Researcher: One arginine, on a helix of the target, is ringed by residues from the binder's CDR2. The target is an RNA-binding protein from Bacilli, possibly a single domain of it, and the binder is a nanobody, numbered sequentially along its chain.

Target: MKSGQKIIELRLYDERRQTITIGDYIVFYLLNDKRKKLTTEVVCLHIFDDFSQLYESLDLLKCGYTLDDIETARPEEMERYYPPEQIRKYGALGIELRLLHG

Starting binder: EVKLVESGGGLVQPGGSLRLSCAASGSIFIFQDMGWYRQTPGKQRDLVADIDISGSTRYGDSVKGRFTISRDNTKNTVYLQMNSLKPEDTAVYYCYGDDGAPNRYWGQGTQVTVSS

Folding the sequences together gives this model.
């Protein structure tokens, strides 16, 4: 992941995610590796009622899809990760992140 | 490939205790969130407890004060100590771990049965 690259993380807008604000840092720590941690900054929060609205609104290439799989991308794929009832309860969140150098 | 394996389920009498464990393999990152959901037949999965990378916890209302969640970040392992078990706690308990966007991984589930 290159410094300054924007990535959109897809989550439920649950109680933990409701505490996130623009400018917050999210740090990813490597397990068993002495390499540096990855520090990201929250640059935008995109809140939707469900992933269908999210998929219609956001650039899916920033959400982890590639040119090879984007045409078959469907919001129902998020149900592999989040039960549909939780999606309805909490809604969908796109967290736009920037990798910080460093 | 990331895999989660639950252990510690079983049959216990009301008032008894069980300790669930869930060990992850194949992840290169320490999970941001780890936790447990439970499901009874014909019902939705409900949050039991989860814990973030800093140690902050959430508990479902019906288990507060009886269950305690903890984690070992060096092993990507989460534990659920279940005390004062009631028949209403009978369910399949699913472990989950969340290593980043958009990946939330689920275990296969372990049965907990609380019955005299």
């Amino acid at each position: 992941m290159k410094s300054g690259q924007k990535i959109i993380e897809l989550r439920l807008y649950d109680e933990r995610r409701q505490t996130i604000t623009i400018g917050d840092y999210i740090v990813f720590y490597l397990l068993n590796d002495k390499r540096k941690k990855l520090t990201t900054e929250v640059v935008c929060l995109h809140i939707f009622d469900d992933f269908s609205q999210l998929y219609e609104s956001l650039d899916l290439l920033k959400c982890g899809y590639t040119l090879d799989d984007i045409e078959t991308a469907r919001p129902e794929e998020m149900e592999r990760y989040y039960p549909p009832e939780q999606i309805r309860k909490y809604g969908a969140l796109g967290i736009e992140l920037r990798l910080l150098h460093g | 490939e990331v895999k989660l394996v639950e252990s510690g389920g079983g049959l216990v009498q009301p008032g008894g205790s069980l300790r669930l464990s869930c060990a992850a393999s194949g992840s290169i990152f320490i999970f941001q969130d780890m936790g447990w959901y439970r499901q009874t037949p014909g019902k939705q999965r409900d949050l039991v407890a989860d814990i973030d990378i800093s140690g902050s916890t959430r508990y479902g209302d019906s288990v507060k004060g009886r269950f305690t969640i903890s984690r070992d970040n060096t092993k990507n392992t989460v534990y659920l100590q279940m005390n004062s078990l009631k028949p209403e706690d009978t369910a399949v308990y699913y472990c989950y771990g969340d290593d980043g966007a958009p990946n939330r991984y689920w275990g296969q589930g372990t049965q907990v049965t609380v019955s005299s």

How do they meet?

Modeller: Every structure and effect here is predicted, and none comes from measurement. That arginine is Arg16, and it forms salt bridges with binder Asp50 and Asp52. CDR1 pairs backbone to backbone with target Tyr29 and Leu31, while CDR3 reaches target Arg11, Tyr81 and Tyr82. Each mutant is compared with the template, the best design so far.

Researcher: Should Phe29Tyr/Asp99Asn/Gly100Arg be avoided?

Modeller: No, it boosts predicted binding and becomes the template. Binder Tyr29 keeps phenylalanine's hydrophobic contacts, and Asn99, like the aspartate, hardly reaches the target. Arg100 adds a salt bridge to target Glu9 and rests against Phe28, although binder Asp98 loses its bridge to Arg11. The credit cannot be divided among the substitutions.

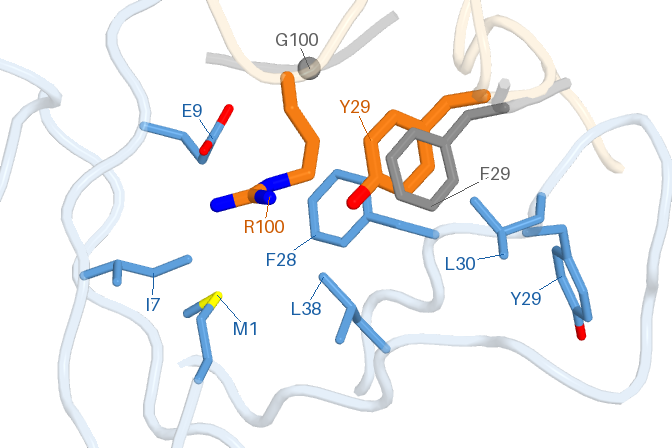
Phe29Tyr and Gly100Arg, with old side chains in gray, new ones in orange, and target residues including Glu9, Phe28 and Leu38 in blue. These views use one predicted model apiece and draw its polar contacts as dashes; a bond that most other predictions lack is treated as absent in the text.

Researcher: Choose one label for Asn99His: beneficial, detrimental or neutral.

Modeller: Neutral, as predicted, so the template stays. Asparagine only grazes target Glu9 and Arg11. Histidine gains a hydrogen bond to Arg11, but through its backbone, suggesting that the side chain contributes little.

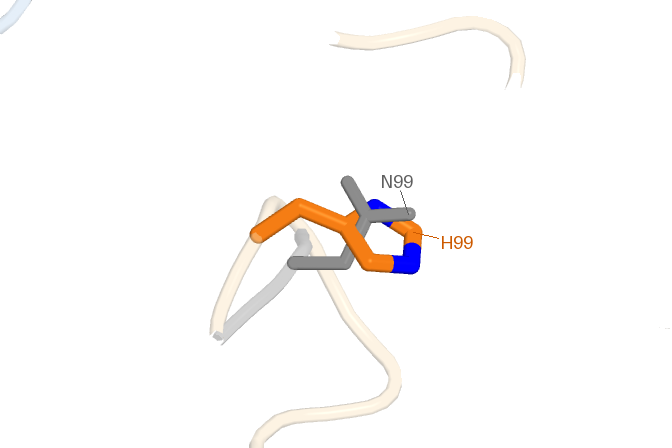
Asn99His, with no target residue close enough to be drawn.

Researcher: Describe how Ile28Leu/Gln32Asp/Asn99Phe binds compared with the template.

Modeller: More weakly in the model, so it is dropped. Leu28 keeps the backbone pairing but loses contact with target Leu30. Asp32 trades glutamine's hydrogen bond to the target Val27 backbone, and its contact with Phe28, for a salt bridge to Arg17. Phe99 reaches target Arg11 and Leu31. The losses along the strand may outweigh these additions.

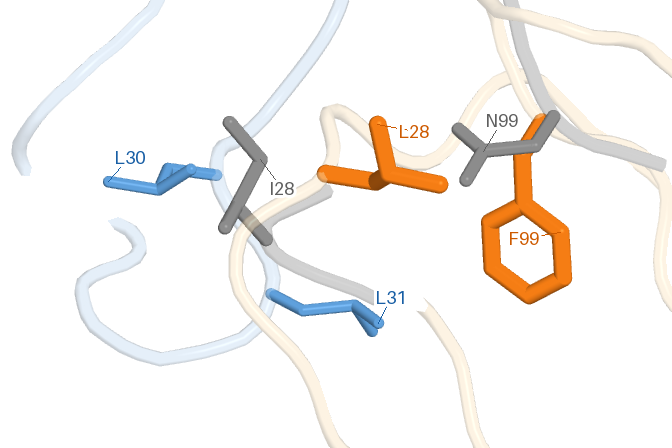
Ile28Leu and Asn99Phe near target Leu30 and Leu31.

Researcher: Were the binder to carry Asn99Glu/Arg100Gly/Pro102Asn, how would it fare?

Modeller: Likely better than the template, which it replaces. Glu99 is peripheral, and Gly100 gives up the bridge to target Glu9. Where proline leans on target Tyr81, Asn102 hydrogen-bonds to the backbone of Ile8, Leu10 and Cys63. A small amide suits exposed backbone because it both donates and accepts hydrogen bonds. Binder Asp33 also gains a bridge to target Arg11. Asn102 is a plausible contributor, though this mutant does not isolate it.

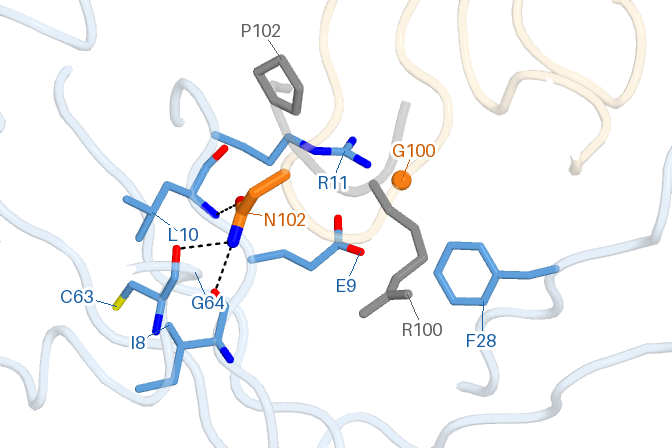
Pro102Asn and Arg100Gly near target Ile8, Glu9, Leu10 and Cys63.

Researcher: Is Ile30Thr/Asp50Glu/Asn102Glu expected to increase affinity?

Modeller: No, a large decrease is expected, and it is discarded. The complex cannot be modelled reliably, so the new contacts are unknown. The substitutions shrink a side chain lying on target Tyr29 and Leu31, lengthen a partner of Arg16, and replace the backbone-binding amide with an acid. Any could be responsible.

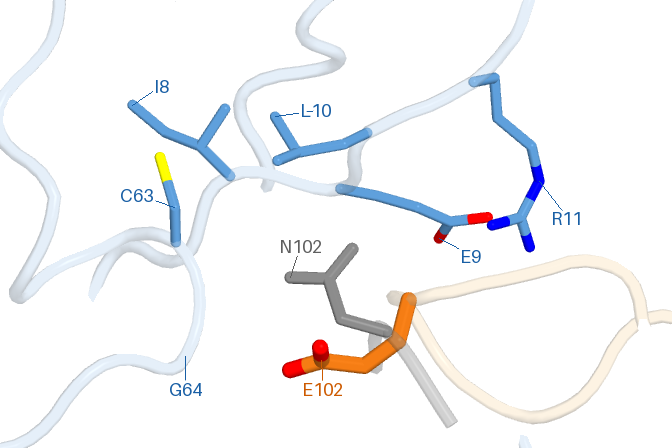
Asn102Glu near target Ile8, Glu9, Leu10 and Cys63.

Researcher: Gain, loss or no change from Asn102Trp?

Modeller: A predicted loss, so asparagine stays. The hydrogen bonds to target Ile8, Leu10 and Cys63 give way to a backbone bond to Arg11, and binder Asp33 loses its Arg11 bridge. This lone substitution suggests that a bulky ring cannot stand in for the amide.

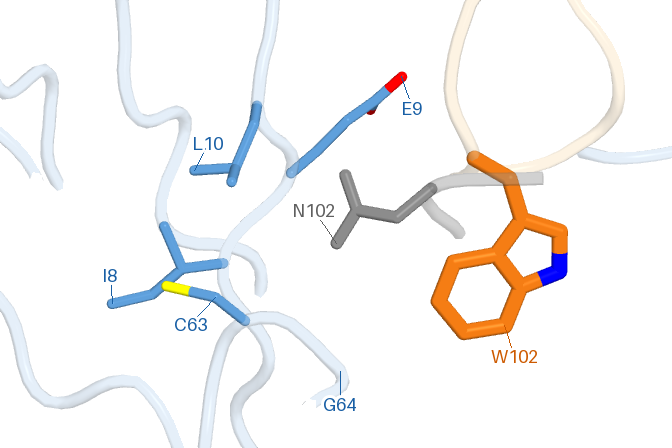
Asn102Trp near target Ile8, Leu10, Cys63 and Gly64.

Researcher: Should Tyr29Phe/Ser56Gly/Gly100Ser be avoided?

Modeller: Yes, predicted binding drops, and the template stands. Binder Phe29 loses tyrosine's contact with target Tyr29. Gly56 retains the backbone bond to target Arg16, and Ser100 settles against Phe28. Binder Asp33 also loses target Arg11, but no one substitution can be blamed.

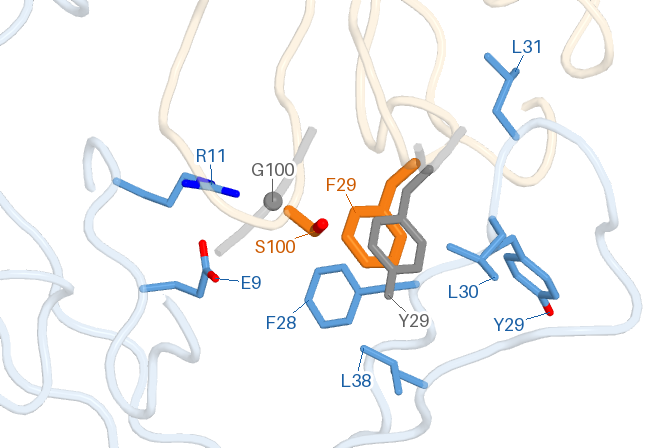
Tyr29Phe and Gly100Ser near target Glu9, Phe28, Tyr29 and Leu38.

Researcher: Which label fits Thr57Ala: beneficial, detrimental or neutral?

Modeller: Neutral by prediction, and threonine is kept. Both residues merely brush target Arg16, so trimming the side chain apparently removes nothing important.

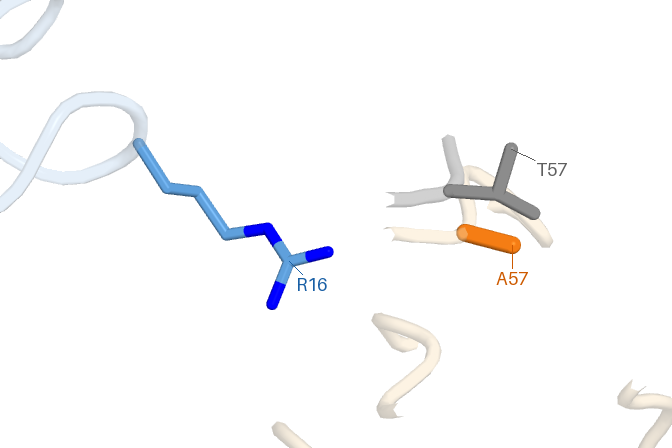
Thr57Ala beside target Arg16.

Researcher: Describe the binding of Gln32Thr/Ala101Pro/Arg104His against the template's.

Modeller: It is predicted to be much weaker, and is set aside. Thr32 hydrogen-bonds to target Arg11 instead of the Val27 backbone. Pro101 touches target Ile7 but loses alanine's backbone bond to Glu9, perhaps because proline has no amide hydrogen. His104 keeps target Tyr81 but loses Tyr82 and the bond to Leu10's backbone. All three changes remove anchors to the target's strands.

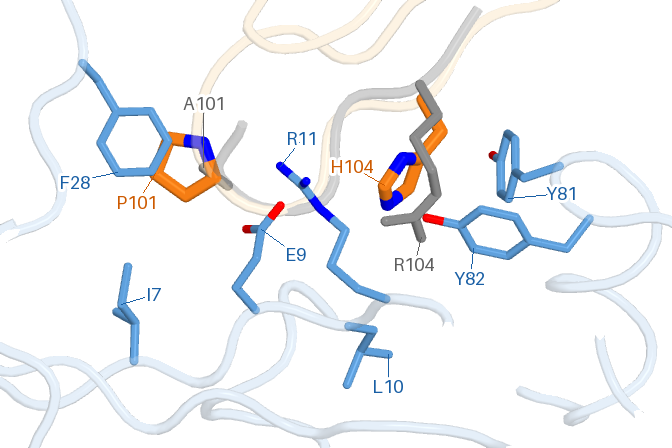
Arg104His and Ala101Pro near target Ile7, Glu9, Leu10, Tyr81 and Tyr82.

Researcher: How would a binder carrying Ile51Tyr/Asp52Trp/Ser56Tyr fare?

Modeller: Likely far worse than the template, which remains. No trustworthy pose emerges. In the template, Ile51 skims target Arg16, Asp52 pairs with its charge, and Ser56 binds it through the backbone. Removing an acid and crowding in aromatic rings may spoil that cradle.

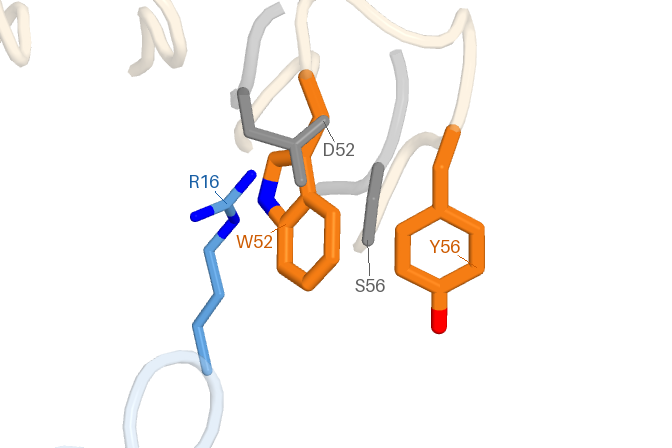
Asp52Trp and Ser56Tyr around target Arg16.

Researcher: Is Tyr29Glu expected to raise affinity?

Modeller: No, a steep fall is expected, so tyrosine stays. Its ring lies against target Phe28, Tyr29, Leu30 and Leu38, whereas glutamate scarcely touches that patch. A carboxylate is costly to strip of water and probably offers this hydrophobic surface little. Binder Asp33 also loses its bridges to target Arg11 and Arg16.

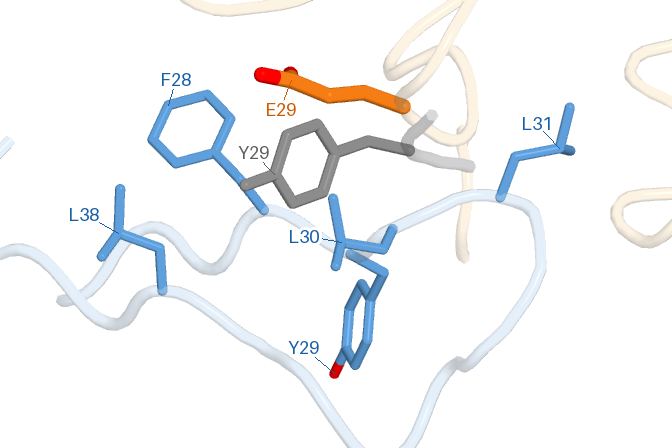
Tyr29Glu near target Phe28, Tyr29, Leu30 and Leu38.

Researcher: Gain, loss or no change from Arg58Gly?

Modeller: A loss in the model, so arginine is retained. It bridges to target Asp14 and Glu15 and lies along Arg16, and glycine can do neither. Those attractions seem to outweigh its closeness to the positive charges of target Arg16 and Arg17.

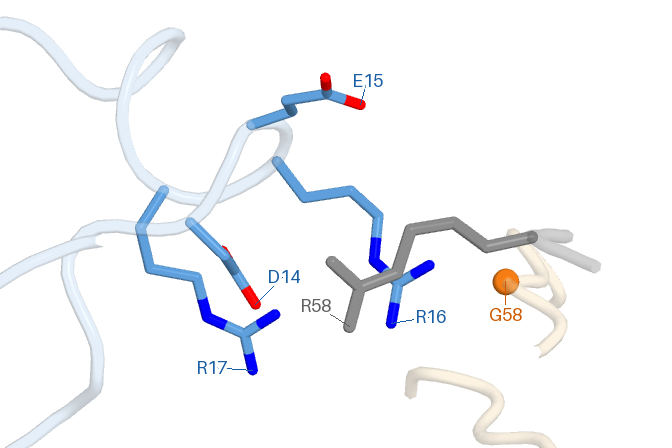
Arg58Gly near target Asp14, Glu15, Arg16 and Arg17.

Researcher: Should Ala101Ile be avoided?

Modeller: No, it strengthens predicted binding and becomes the template. Isoleucine preserves the backbone bond to target Glu9 and adds contact with Ile7 and Phe28. It appears to cover hydrophobic surface beyond alanine's reach while keeping the anchor that the proline mutant loses.

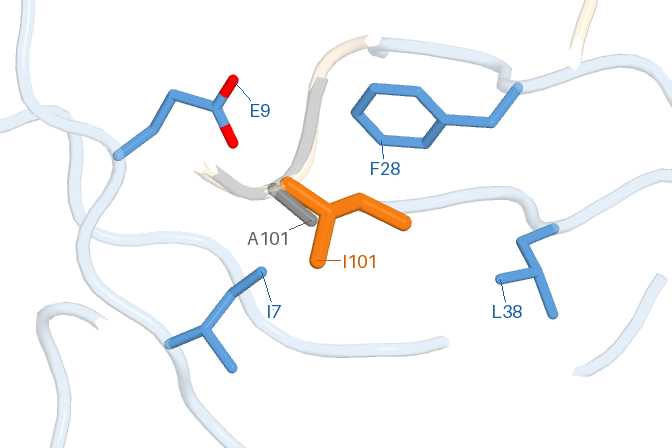
Ala101Ile near target Ile7, Glu9, Phe28 and Leu38.

Researcher: Is Ile53Met/Thr57Ser/Asn102Tyr beneficial, detrimental or neutral?

Modeller: Strongly detrimental, by prediction, and it is not kept. Met53 makes fuller contact with target Tyr29, and Ser57 remains marginal. Tyr102, like tryptophan, swaps the bonds to target Ile8, Leu10 and Cys63 for a backbone bond to Arg11. That resemblance makes it the leading suspect.

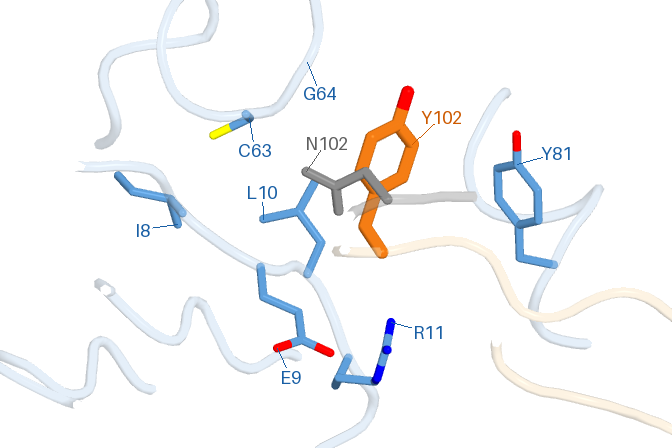
Asn102Tyr near target Ile8, Leu10, Cys63 and Tyr81.

Researcher: Describe how Ile30Lys binds relative to the template.

Modeller: Far more weakly in the model, so isoleucine stays. Lysine keeps the backbone pairing with target Tyr29 and still touches Tyr29 and Leu31, so its own contacts don't explain the drop. A charge may be unwelcome on this hydrophobic surface. Elsewhere, binder Asp33 loses target Arg11, and binder Arg104 loses its bond to Leu10.

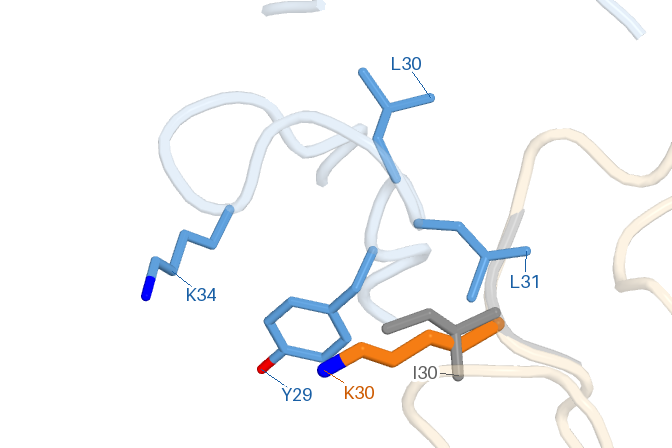
Ile30Lys near target Tyr29, Leu31 and Lys34.

Researcher: Were the binder to carry Asp33Glu/Asp50Gln/Arg104Met, how would it do?

Modeller: Likely much worse, leaving the template unchanged. Glu33 still bridges to target Arg16 and Arg17 but misses Arg11. Uncharged Gln50 gives up its bridge to Arg16. Met104 keeps target Tyr82 while losing Tyr81 and the Leu10 bond. Poorer charge pairing is a plausible part of the cost.

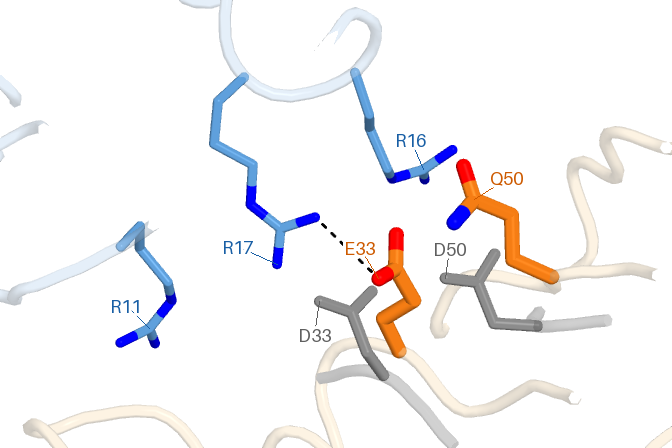
Asp33Glu and Asp50Gln near target Arg11, Arg16 and Arg17.

Researcher: Is Gln32Tyr/Arg58Tyr/Asp98Glu expected to increase affinity?

Modeller: No, a large decrease is expected, and it is dropped. The binder cannot be placed with any confidence. The original residues engage the target's Val27 backbone, Asp14 and Glu15, and Arg11, respectively. Tyrosine cannot supply Arg58's salt bridges, but its share of the damage is unknown.

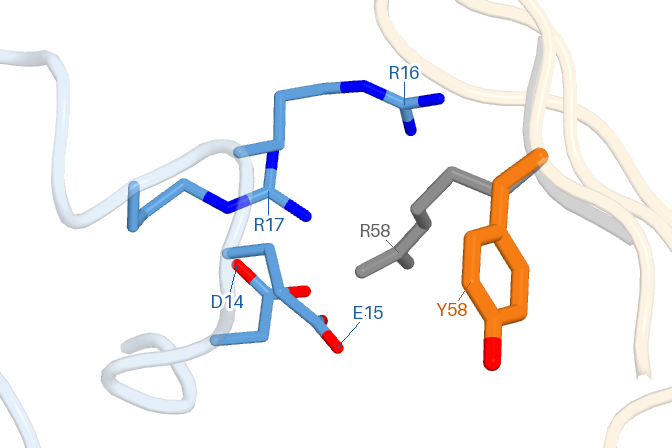
Arg58Tyr, laid onto the template's pose, near target Asp14, Glu15, Arg16 and Arg17.

Researcher: Gain, loss or no change from Ser27Lys/Tyr29Phe/Ile101Thr?

Modeller: A large predicted loss, so the template holds. Lys27, like serine, only skims target Leu31. Phe29 again loses target Tyr29, and Thr101 keeps the Glu9 bond but lets go of Ile7 and Phe28. Binder Asn102 also loses its bonds to target Ile8 and Leu10. Reduced hydrophobic cover and a loosened CDR3 may both contribute.

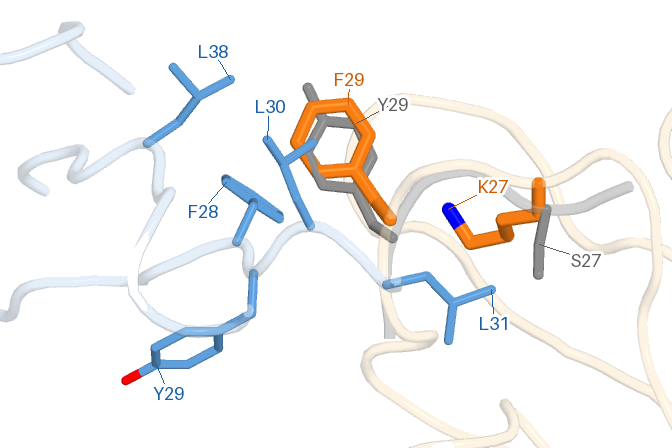
Tyr29Phe and Ser27Lys near target Phe28, Tyr29 and Leu31.

Researcher: Which design is best overall?

Modeller: The one carrying Phe29Tyr/Asp99Glu/Ala101Ile/Pro102Asn. It is predicted to bind far better than the starting nanobody, with a confidently modelled interface.

Final binder: EVKLVESGGGLVQPGGSLRLSCAASGSIYIFQDMGWYRQTPGKQRDLVADIDISGSTRYGDSVKGRFTISRDNTKNTVYLQMNSLKPEDTAVYYCYGDEGINNRYWGQGTQVTVSS

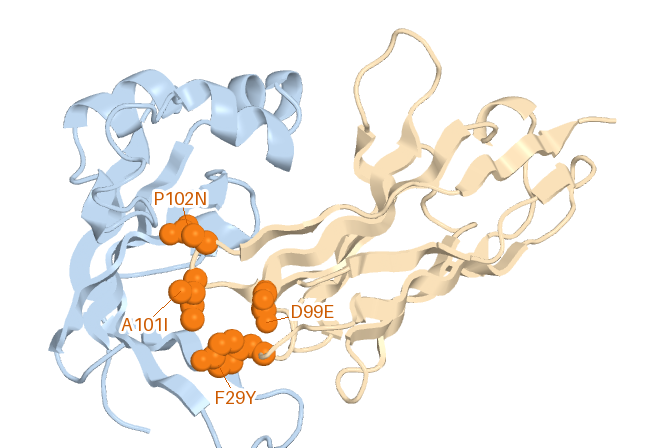
The final complex, with the target pale blue, the binder pale orange, and side chains that differ from the start as orange spheres.

Researcher: What does this target want from a binder?

Modeller: The predictions favor hydrophobic cover for its strands: an aromatic ring at binder position 29, preferably tyrosine, and isoleucines at 30 and 101. They favor small, polar Asn102 against the exposed backbone of target Ile8, Leu10 and Cys63, and Arg58 opposite target Asp14 and Glu15.

The best design also holds target Arg11, Arg16 and Arg17 with aspartates at binder positions 33, 50, 52 and 98, and grips target backbone with Gln32 and Arg104. The evidence for these is less direct, since they change only in combination. Binder positions 57 and 99 look more tolerant.

The predictions argue against glutamate at 29, lysine at 30, large rings at 102 and losing the arginine at 58. More tentatively, they disfavor proline at 101 and bulky aromatics crowded around target Arg16.